User: The target is an HPr family phosphocarrier protein from Lachnospiraceae, possibly one domain of it, and the binder is a nanobody.

Target sequence: MKNMNIYLNTPEDAINFVSTVSKVPYEADLSYGHCMVDAKSILGVLGMAVRKKAKLTIYGEKNMDEVAKELKRYAA

Starting nanobody: DVQLQESGGGLVQAGGSLRLSCAASGSVLEGYIIGWWRQAPGKEREFVARIYNGINTKLADSVKGRFTISIDSAENTLALQMNRLKPEDTAVYYCFAGGDDEYWGQGTQVTVSS

Here is the predicted structure of the unmutated complex.
């Protein structure tokens, strides 16, 4: 399992983040406080996470090297 | 510290049901991602289901419609109801609690015979 804190400054960052996370072959969640949305859902991510420090959780680790590199740009 | 202990594993025929339980010691289930993973022989551990804040649930596609995850807040236990079991569900099932730290149970064997 992989966790990281992320920050999405703009709606465009959220769109690009969801596109990146959608490449992982695992389930993924984005949480902020008591709220959790599917990290692969653009409406969920836009509704919850723009300009908030949120936690990404990915339920797997295999074959993720390239996606993990892309996600670093959103690391908080 | 969170300590987790699974129970309810066993041998069952295909099409049958089992209910797994996970007792959490000394902790509240709030704020953690609490769930179940499984590991079949010779395979990597895989996600099965999780619940967040007692109500937000997600299940792996391979078990959707057959498994249900829930919390009994009165007993501070996590449950996995497994229906219409298949031989490919055979695995050691691990209870998991995740926050800043990760906590795992010791596992309970589920064996589904054809």
């Amino acid at each position: 399992m992989k966790n990281m804190n992320i920050y999405l400054n703009t709606p465009e960052d959220a769109i690009n983040f969801v596109s990146t996370v959608s490449k992982v072959p695992y389930e993924a969640d984005l949480s902020y406080g008591h709220c959790m949305v599917d990290a692969k859902s653009i409406l969920g991510v836009l509704g919850m996470a723009v300009r908030k420090k949120a936690k990404l959780t990915i339920y797997g680790e295999k074959n993720m090297d390239e996606v993990a590199k892309e996600l670093k740009r959103y690391a908080a | 510290d969170v300590q987790l202990q699974e129970s309810g594993g066993g041998l069952v025929q295909a099409g049958g049901s089992l209910r797994l339980s996970c007792a959490a010691s000394g902790s509240v289930l709030e704020g953690y991602i609490i769930g179940w993973w499984r590991q079949a022989p010779g395979k990597e551990r895989e996600f099965v289901a999780r619940i967040y804040n007692g109500i937000n649930t997600k299940l792996a596609d391979s078990v959707k419609g057959r498994f249900t995850i829930s919390i009994d807040s009165a007993e501070n236990t996590l449950a996995l109801q497994m229906n219409r079991l298949k031989p490919e569900d055979t695995a050691v099932y691990y209870c998991f609690a995740g926050g800043d730290d990760e906590y795992w149970g010791q596992g309970t064997q589920v064996t589904v015979s054809s």

Where is the site?

Advisor: It spans the target's strands and nearby loops. Target M36 and Y59 offer packing surfaces, E27, D29 and D38 form an acidic patch, G33 and H34 lie in a loop, and M1, N3 and K55 face the nanobody's CDR3 loop. Numbering is sequential along each chain, not by an antibody scheme. All structures and binding outcomes here are computed predictions, not measurements. Each design is compared with the baseline, the best one so far.

User: Is the design with Y52T and N53M, both in CDR2, a better binder than the start?

Advisor: No, it is predicted to be far poorer. Binder Y52 lies against target S31, H34 and M36 and hydrogen-bonds to the G33 backbone, while threonine keeps only M36. Methionine gives up the hydrogen bonds to target H34, and binder N56 loses its bond to the target M36 backbone.

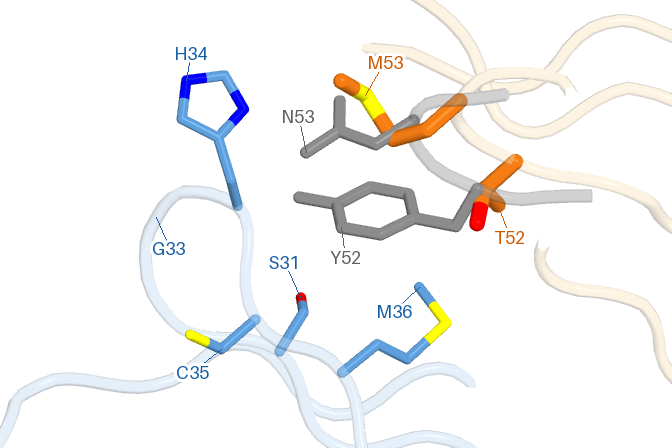
Y52T and N53M near target G33, H34 and M36, with old side chains gray, new ones orange and target residues blue. These views use one predicted model apiece and draw its polar contacts as dashes; the text counts only contacts that most of the models share.

User: Do G99R and E102T, in CDR3, weaken binding?

Advisor: No, predicted binding is stronger, and this becomes the baseline. Binder G99 only grazes target N3 and K55, whereas R99 hydrogen-bonds to both through its backbone. Binder 102 still rests on target M1, though binder R50 loses its hydrogen bond to target Y59. The new bonds may help, but neither edit is isolated.

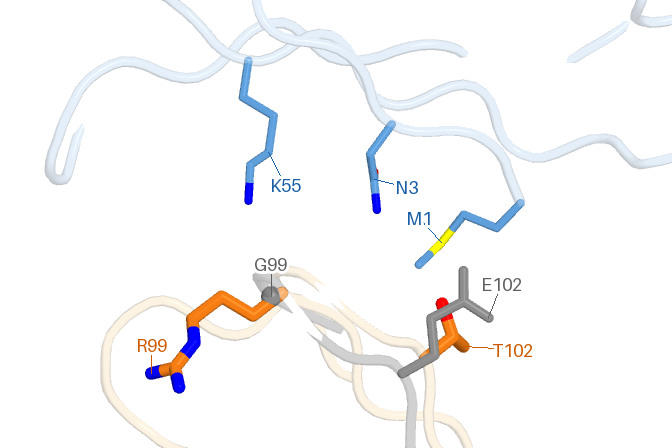
G99R and E102T beside target M1, N3 and K55.

User: I wonder whether N53T in CDR2 with G98D in CDR3 makes a weaker binder.

Advisor: It is modelled as stronger, in fact, so both edits join the baseline. Binder T53 packs against target H34 instead of hydrogen-bonding. Where glycine offers little, D98 rests on target M1, hydrogen-bonds to N3 and forms a salt bridge with K55. That may outweigh losing binder D100's bridge to the same lysine and binder T102's packing on target M1.

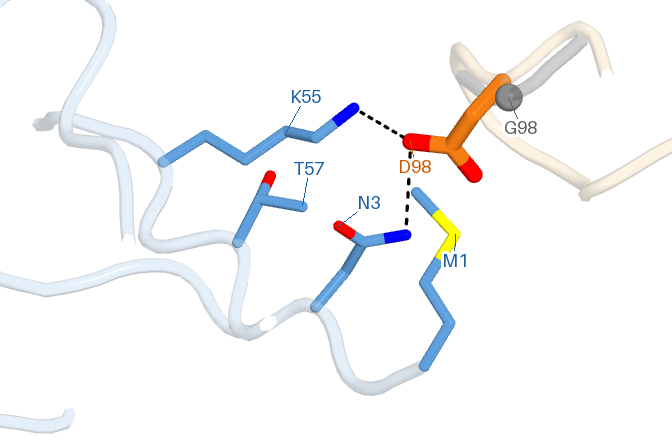
G98D among target M1, N3, K55 and T57.

User: Does the design with T53D and D98N beat the baseline?

Advisor: No, they are predicted to be on par, so the baseline stays. Binder D53 adds a hydrogen bond to target H34. Binder N98 keeps target M1 and N3 but loses the salt bridge, and the binder R45 backbone bonds to target E61. Gains and losses may cancel.

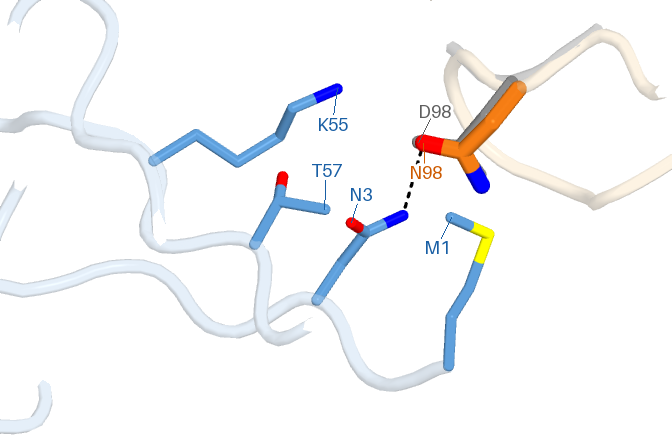
D98N with target M1, N3, K55 and T57.

User: Do Y52G and N56Y, in CDR2, weaken binding?

Advisor: Yes, the prediction is much weaker. Glycine at 52 leaves only a glancing touch on target M36. Binder Y56 packs against that methionine and bonds to the target backbone at D38 instead of M36. Binder I33, R50 and T53 also lose packing, which suggests the Y52 ring helps seat its neighbours.

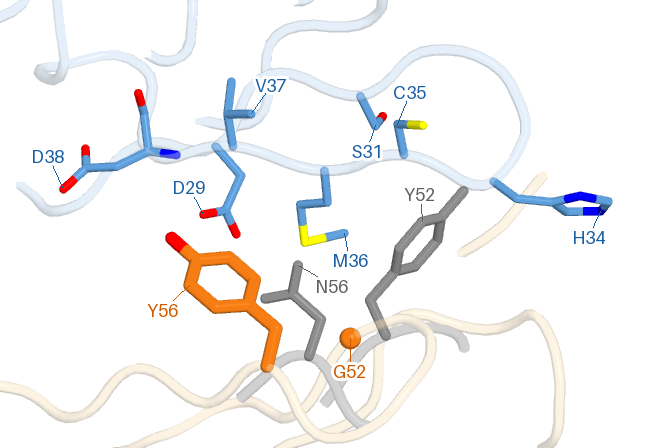
Y52G and N56Y near target S31, H34, M36 and D38.

User: Can you tell me whether Y52T with K58F, also in CDR2, gives a weaker binder?

Advisor: Yes, a far weaker one is expected, and no reliable bound arrangement emerges. In the baseline, binder K58 forms salt bridges with target E27, D29 and D38 and hydrogen-bonds to the A28 backbone. Phenylalanine can do neither, although losing binder Y52 may contribute too.

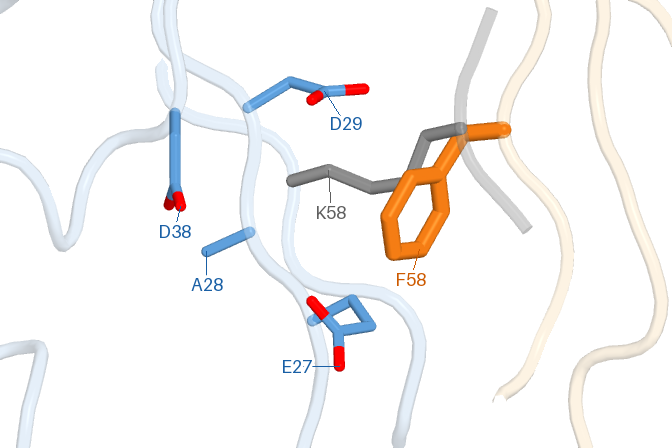
K58F beside target E27, A28, D29 and D38.

User: Is the design with CDR2 edits R50L and K58W a better binder?

Advisor: No, it is computed to be much poorer, with its placement uncertain. Binder R50 normally pairs with target D29 and lies against M36 and Y59. Together the edits remove the positive charges facing the acidic patch, which hydrophobic bulk probably cannot replace.

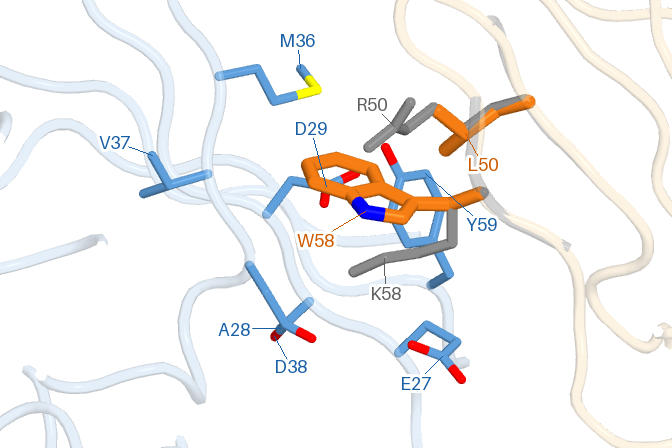
R50L and K58W laid onto the earlier design's pose, near target E27, D29, M36, D38 and Y59.

User: Do R50M and K58I make binding weaker?

Advisor: Yes, far weaker by prediction, again without a trustworthy pose. Methionine and isoleucine can mimic the greasy stems of arginine and lysine but not their charged tips, so the target's carboxylates would presumably lack partners.

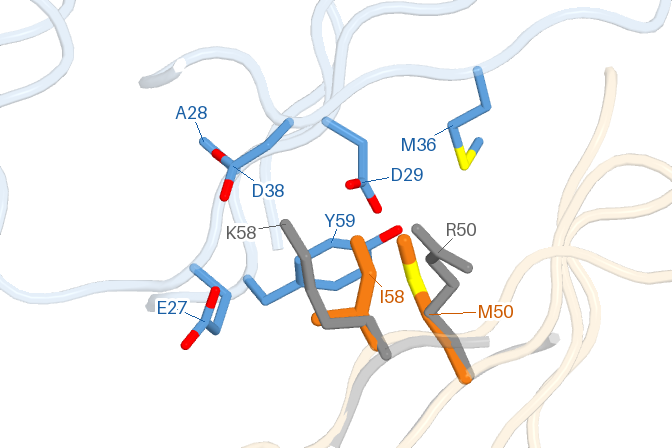
R50M and K58I overlaid on the earlier design's pose, with target E27, D29, M36, D38 and Y59.

User: I wonder whether R50S with Y52T weakens the binder.

Advisor: Yes, expected binding falls sharply, and the binder cannot be placed with confidence. Both original side chains cover target M36, and their short replacements probably cover much less. Keeping binder K58 is not enough here.

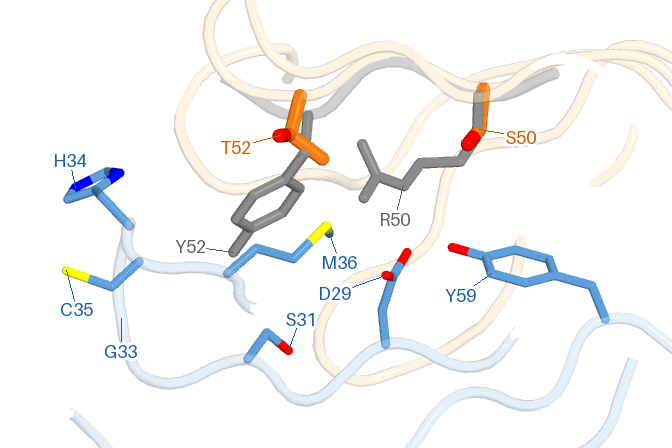
R50S and Y52T near target D29, H34, M36 and Y59.

User: Does the design with Y52G and T53D bind better than the baseline?

Advisor: No, it is predicted to be poorer. Binder D53 gains a hydrogen bond to target H34, but the tyrosine's contacts largely vanish. Binder I33 and R50 lose packing on target T57 and M36 respectively, and binder K58 loses its bridge to target D38.

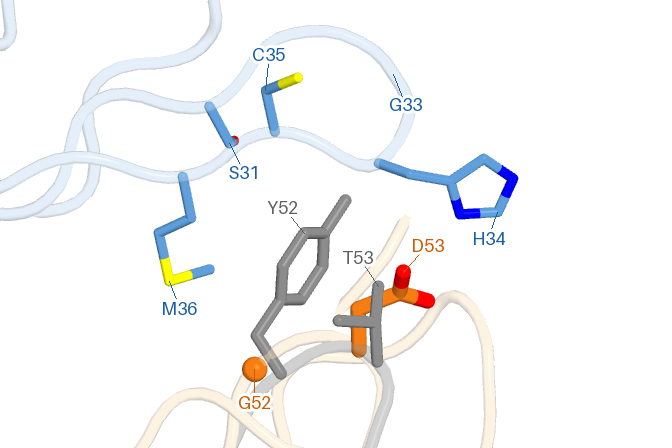
Y52G and T53D beside target S31, G33, H34 and M36.

User: Do Y52N and N56Q weaken binding?

Advisor: Yes, modelled binding is weaker. Binder Q56 preserves the bond to the target M36 backbone, but N52 keeps only its packing on that methionine. Binder I33, R50 and T53 shed contacts too. A small polar group seems a poor substitute for the ring.

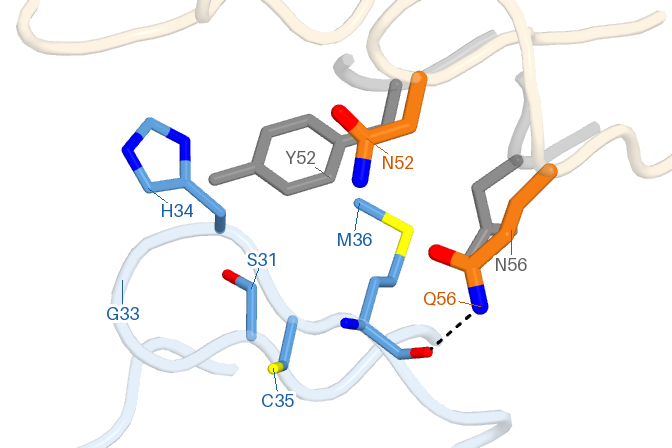
Y52N and N56Q with target S31, G33, H34 and M36.

User: Can you say whether I33F in CDR1 with R50K makes a weaker binder?

Advisor: Yes, the prediction is far weaker, with no dependable pose. In the baseline, binder I33 sits against target M36 and T57, where phenylalanine may be too bulky. Lysine keeps the charge at 50 but lacks arginine's flat, branched tip. Either edit could be responsible.

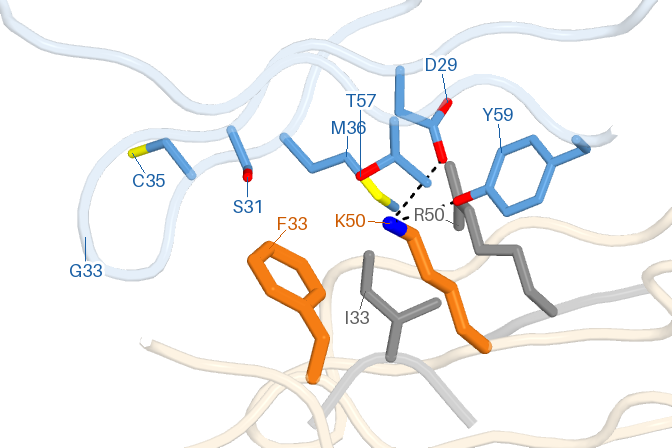
I33F and R50K near target D29, M36, T57 and Y59.

User: Is the design with N56L and D98Y an improvement?

Advisor: No, it is expected to bind less well. Leucine touches target M36 but loses the bond to its backbone. Binder Y98 spreads over target M1, N3 and T57 and hydrogen-bonds to N3, yet target K55 loses both the salt bridge and its bond from binder R99. Added packing apparently fails to repay the lost polar contacts.

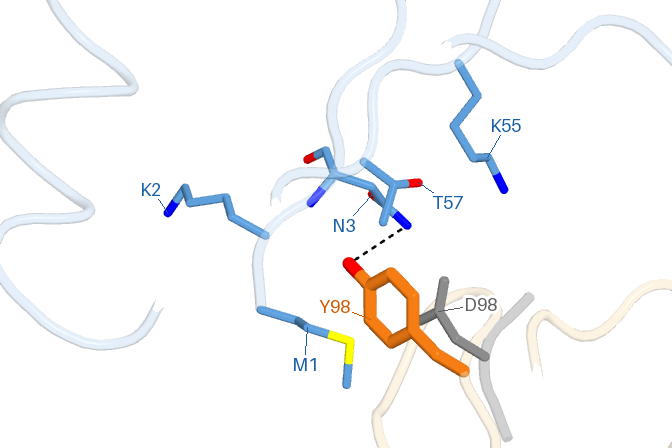
D98Y among target M1, N3, K55 and T57.

User: Do R99Y and T102F, in CDR3, make binding weaker?

Advisor: Yes, predicted binding is much weaker. Binder F102 gains packing on target M1 and N3, but Y99 loses the backbone bond to target K55. Farther off, binder K58 loses its bridge to target D38, so the bulky rings may shift how the nanobody sits.

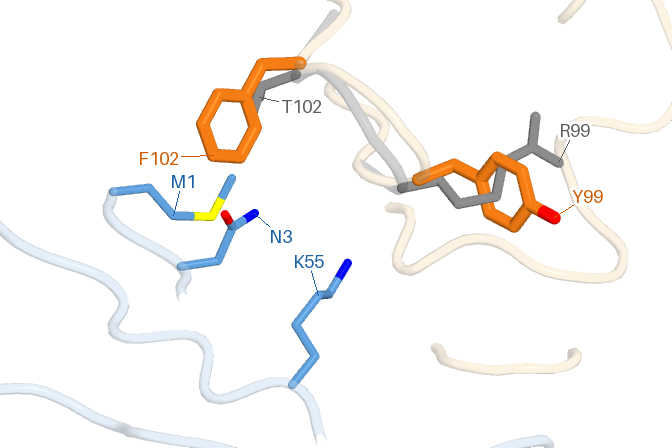
R99Y and T102F beside target M1, N3 and K55.

User: I wonder whether G31D in CDR1 with T53N weakens it.

Advisor: It is predicted to be equivalent, so the baseline stays. Binder 31 has no lasting target contact in either form, and asparagine at 53 rests against target H34 just as threonine does.

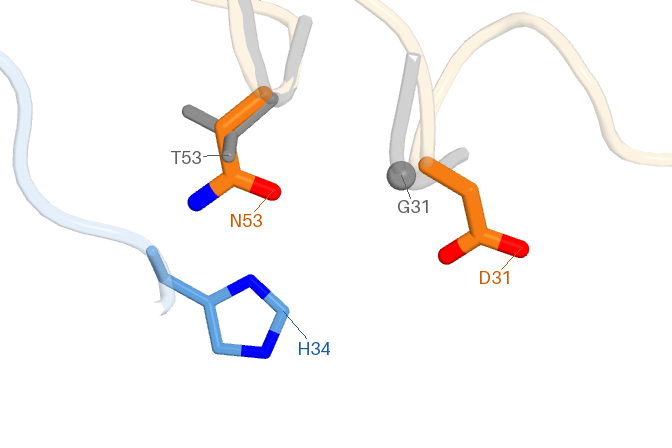
G31D and T53N with target H34.

User: Is the design with I33D and T53S a better binder?

Advisor: No, it is computed to be far poorer, and its position on the target is unresolved. Aspartate would put a charge where isoleucine packs against target M36 and T57, and burying an unpaired charge is costly. That seems the likelier cause, though serine's share is unknown.

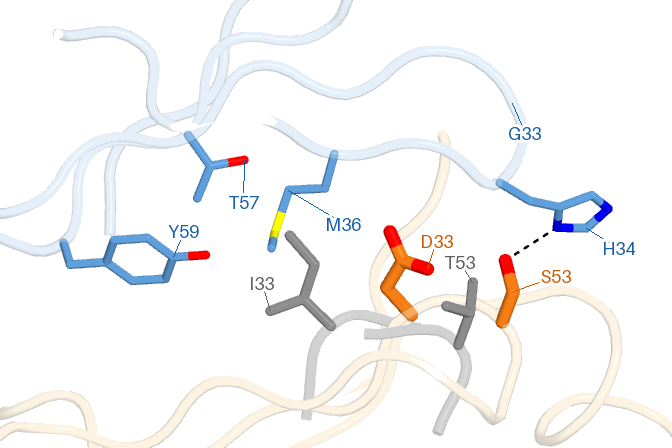
I33D and T53S near target H34, M36, T57 and Y59.

User: Do R50Y and K58P weaken binding?

Advisor: Yes, greatly, according to the prediction, which gives no convincing complex. Neither replacement can form salt bridges with the target's acidic patch, and proline may also distort the binder's backbone.

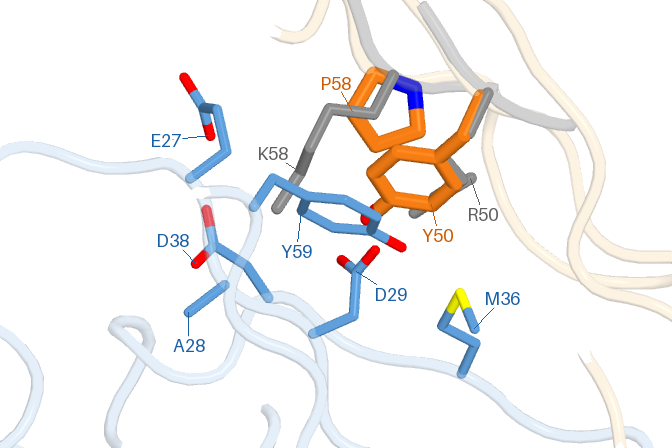
R50Y and K58P placed on the earlier design's pose, near target E27, D29, M36, D38 and Y59.

User: Can you tell me whether E30L in CDR1 with D98N makes a weaker binder?

Advisor: It is predicted to be stronger, in fact, and becomes the baseline. Binder N98 keeps target M1 and N3 and trades the K55 salt bridge for a hydrogen bond. The backbones of binder R45 and R99 gain bonds to target E61 and N3, and binder F96 reaches target Y59, though binder Y52 leaves target S31. Binder 30 makes no stable contact before or after, so its contacts explain nothing. Since D98N gives no gain alongside T53D, it cannot take sole credit.

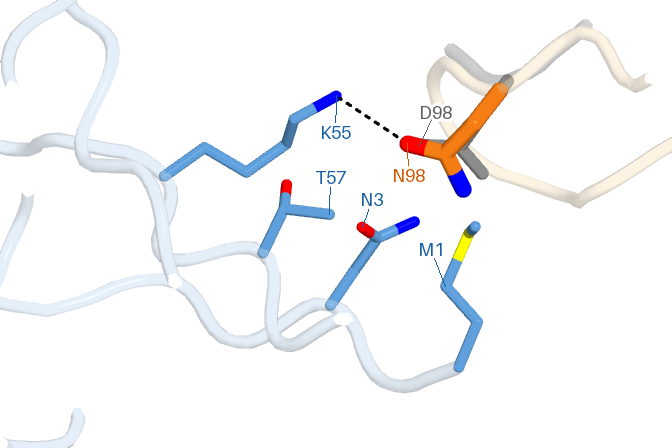
D98N beside target M1, N3, K55 and T57.

User: Does the design with CDR3 edits N98R and D100V beat that baseline?

Advisor: No, it is modelled as a much poorer binder. Binder R98 keeps target M1 and N3 but loses the bond to K55, whose positive charge may repel it. The backbones of binder 99 and 100 lose their bonds to target N3, and binder F96 and T102 lose packing, although binder W104 now meets target M1.

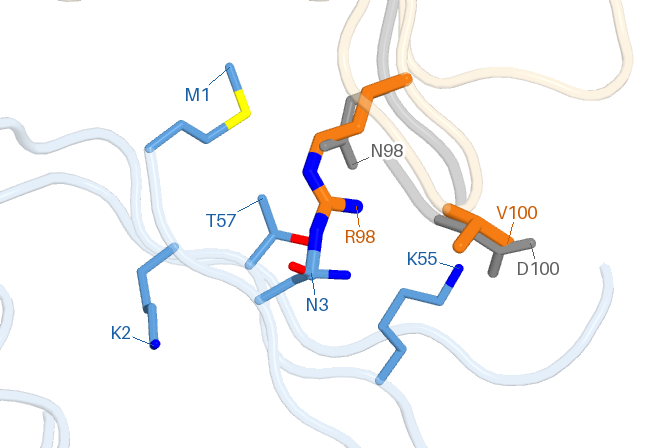
N98R and D100V among target M1, N3, K55 and T57.

User: Which design is best overall?

Advisor: The one carrying E30L, N53T, G98N, G99R and E102T relative to the start. It is predicted to bind far better than the starting nanobody, with a confidently modelled interface.

Final sequence: DVQLQESGGGLVQAGGSLRLSCAASGSVLLGYIIGWWRQAPGKEREFVARIYTGINTKLADSVKGRFTISIDSAENTLALQMNRLKPEDTAVYYCFANRDDTYWGQGTQVTVSS

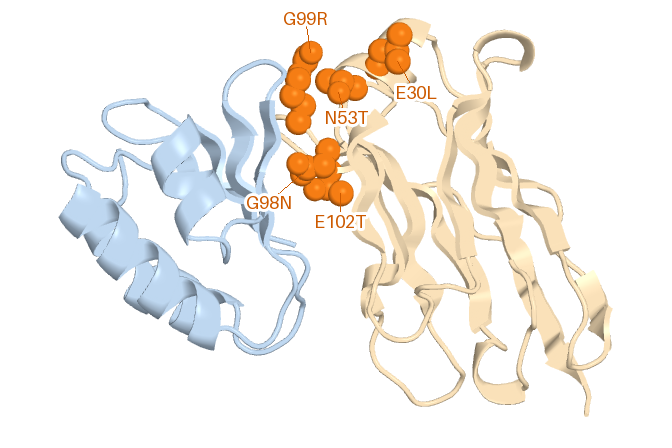
The whole final complex, with the target pale blue, the binder pale orange and side chains that differ from the start as orange spheres.

User: What does this target want from a binder?

Advisor: The edits come in pairs, so individual roles are inferred. The predictions favor positive side chains facing target E27, D29 and D38, supplied by binder R50 and K58. Around target M36, they favor a compact hydrophobic residue at binder 33, tyrosine at 52, and an amide at 56 that bonds to the target backbone. Binder framework residues W37 and F47 also cover target Y59, but their preferences are untested.

In CDR3, they favor a small polar residue at binder 98, asparagine or aspartate, that reaches target N3 and K55, supported by backbone hydrogen bonds from binder 99 and 100. Binder 53 appears to accept threonine, asparagine or aspartate.

They disfavor stripping the charges from binder 50 and 58, shrinking 52, and putting charge or extra bulk at 33. Designs with aromatic rings at binder 98, 99 or 102, or arginine at 98, also fare worse despite added packing, so the predictions favor preserving that loop's polar contacts.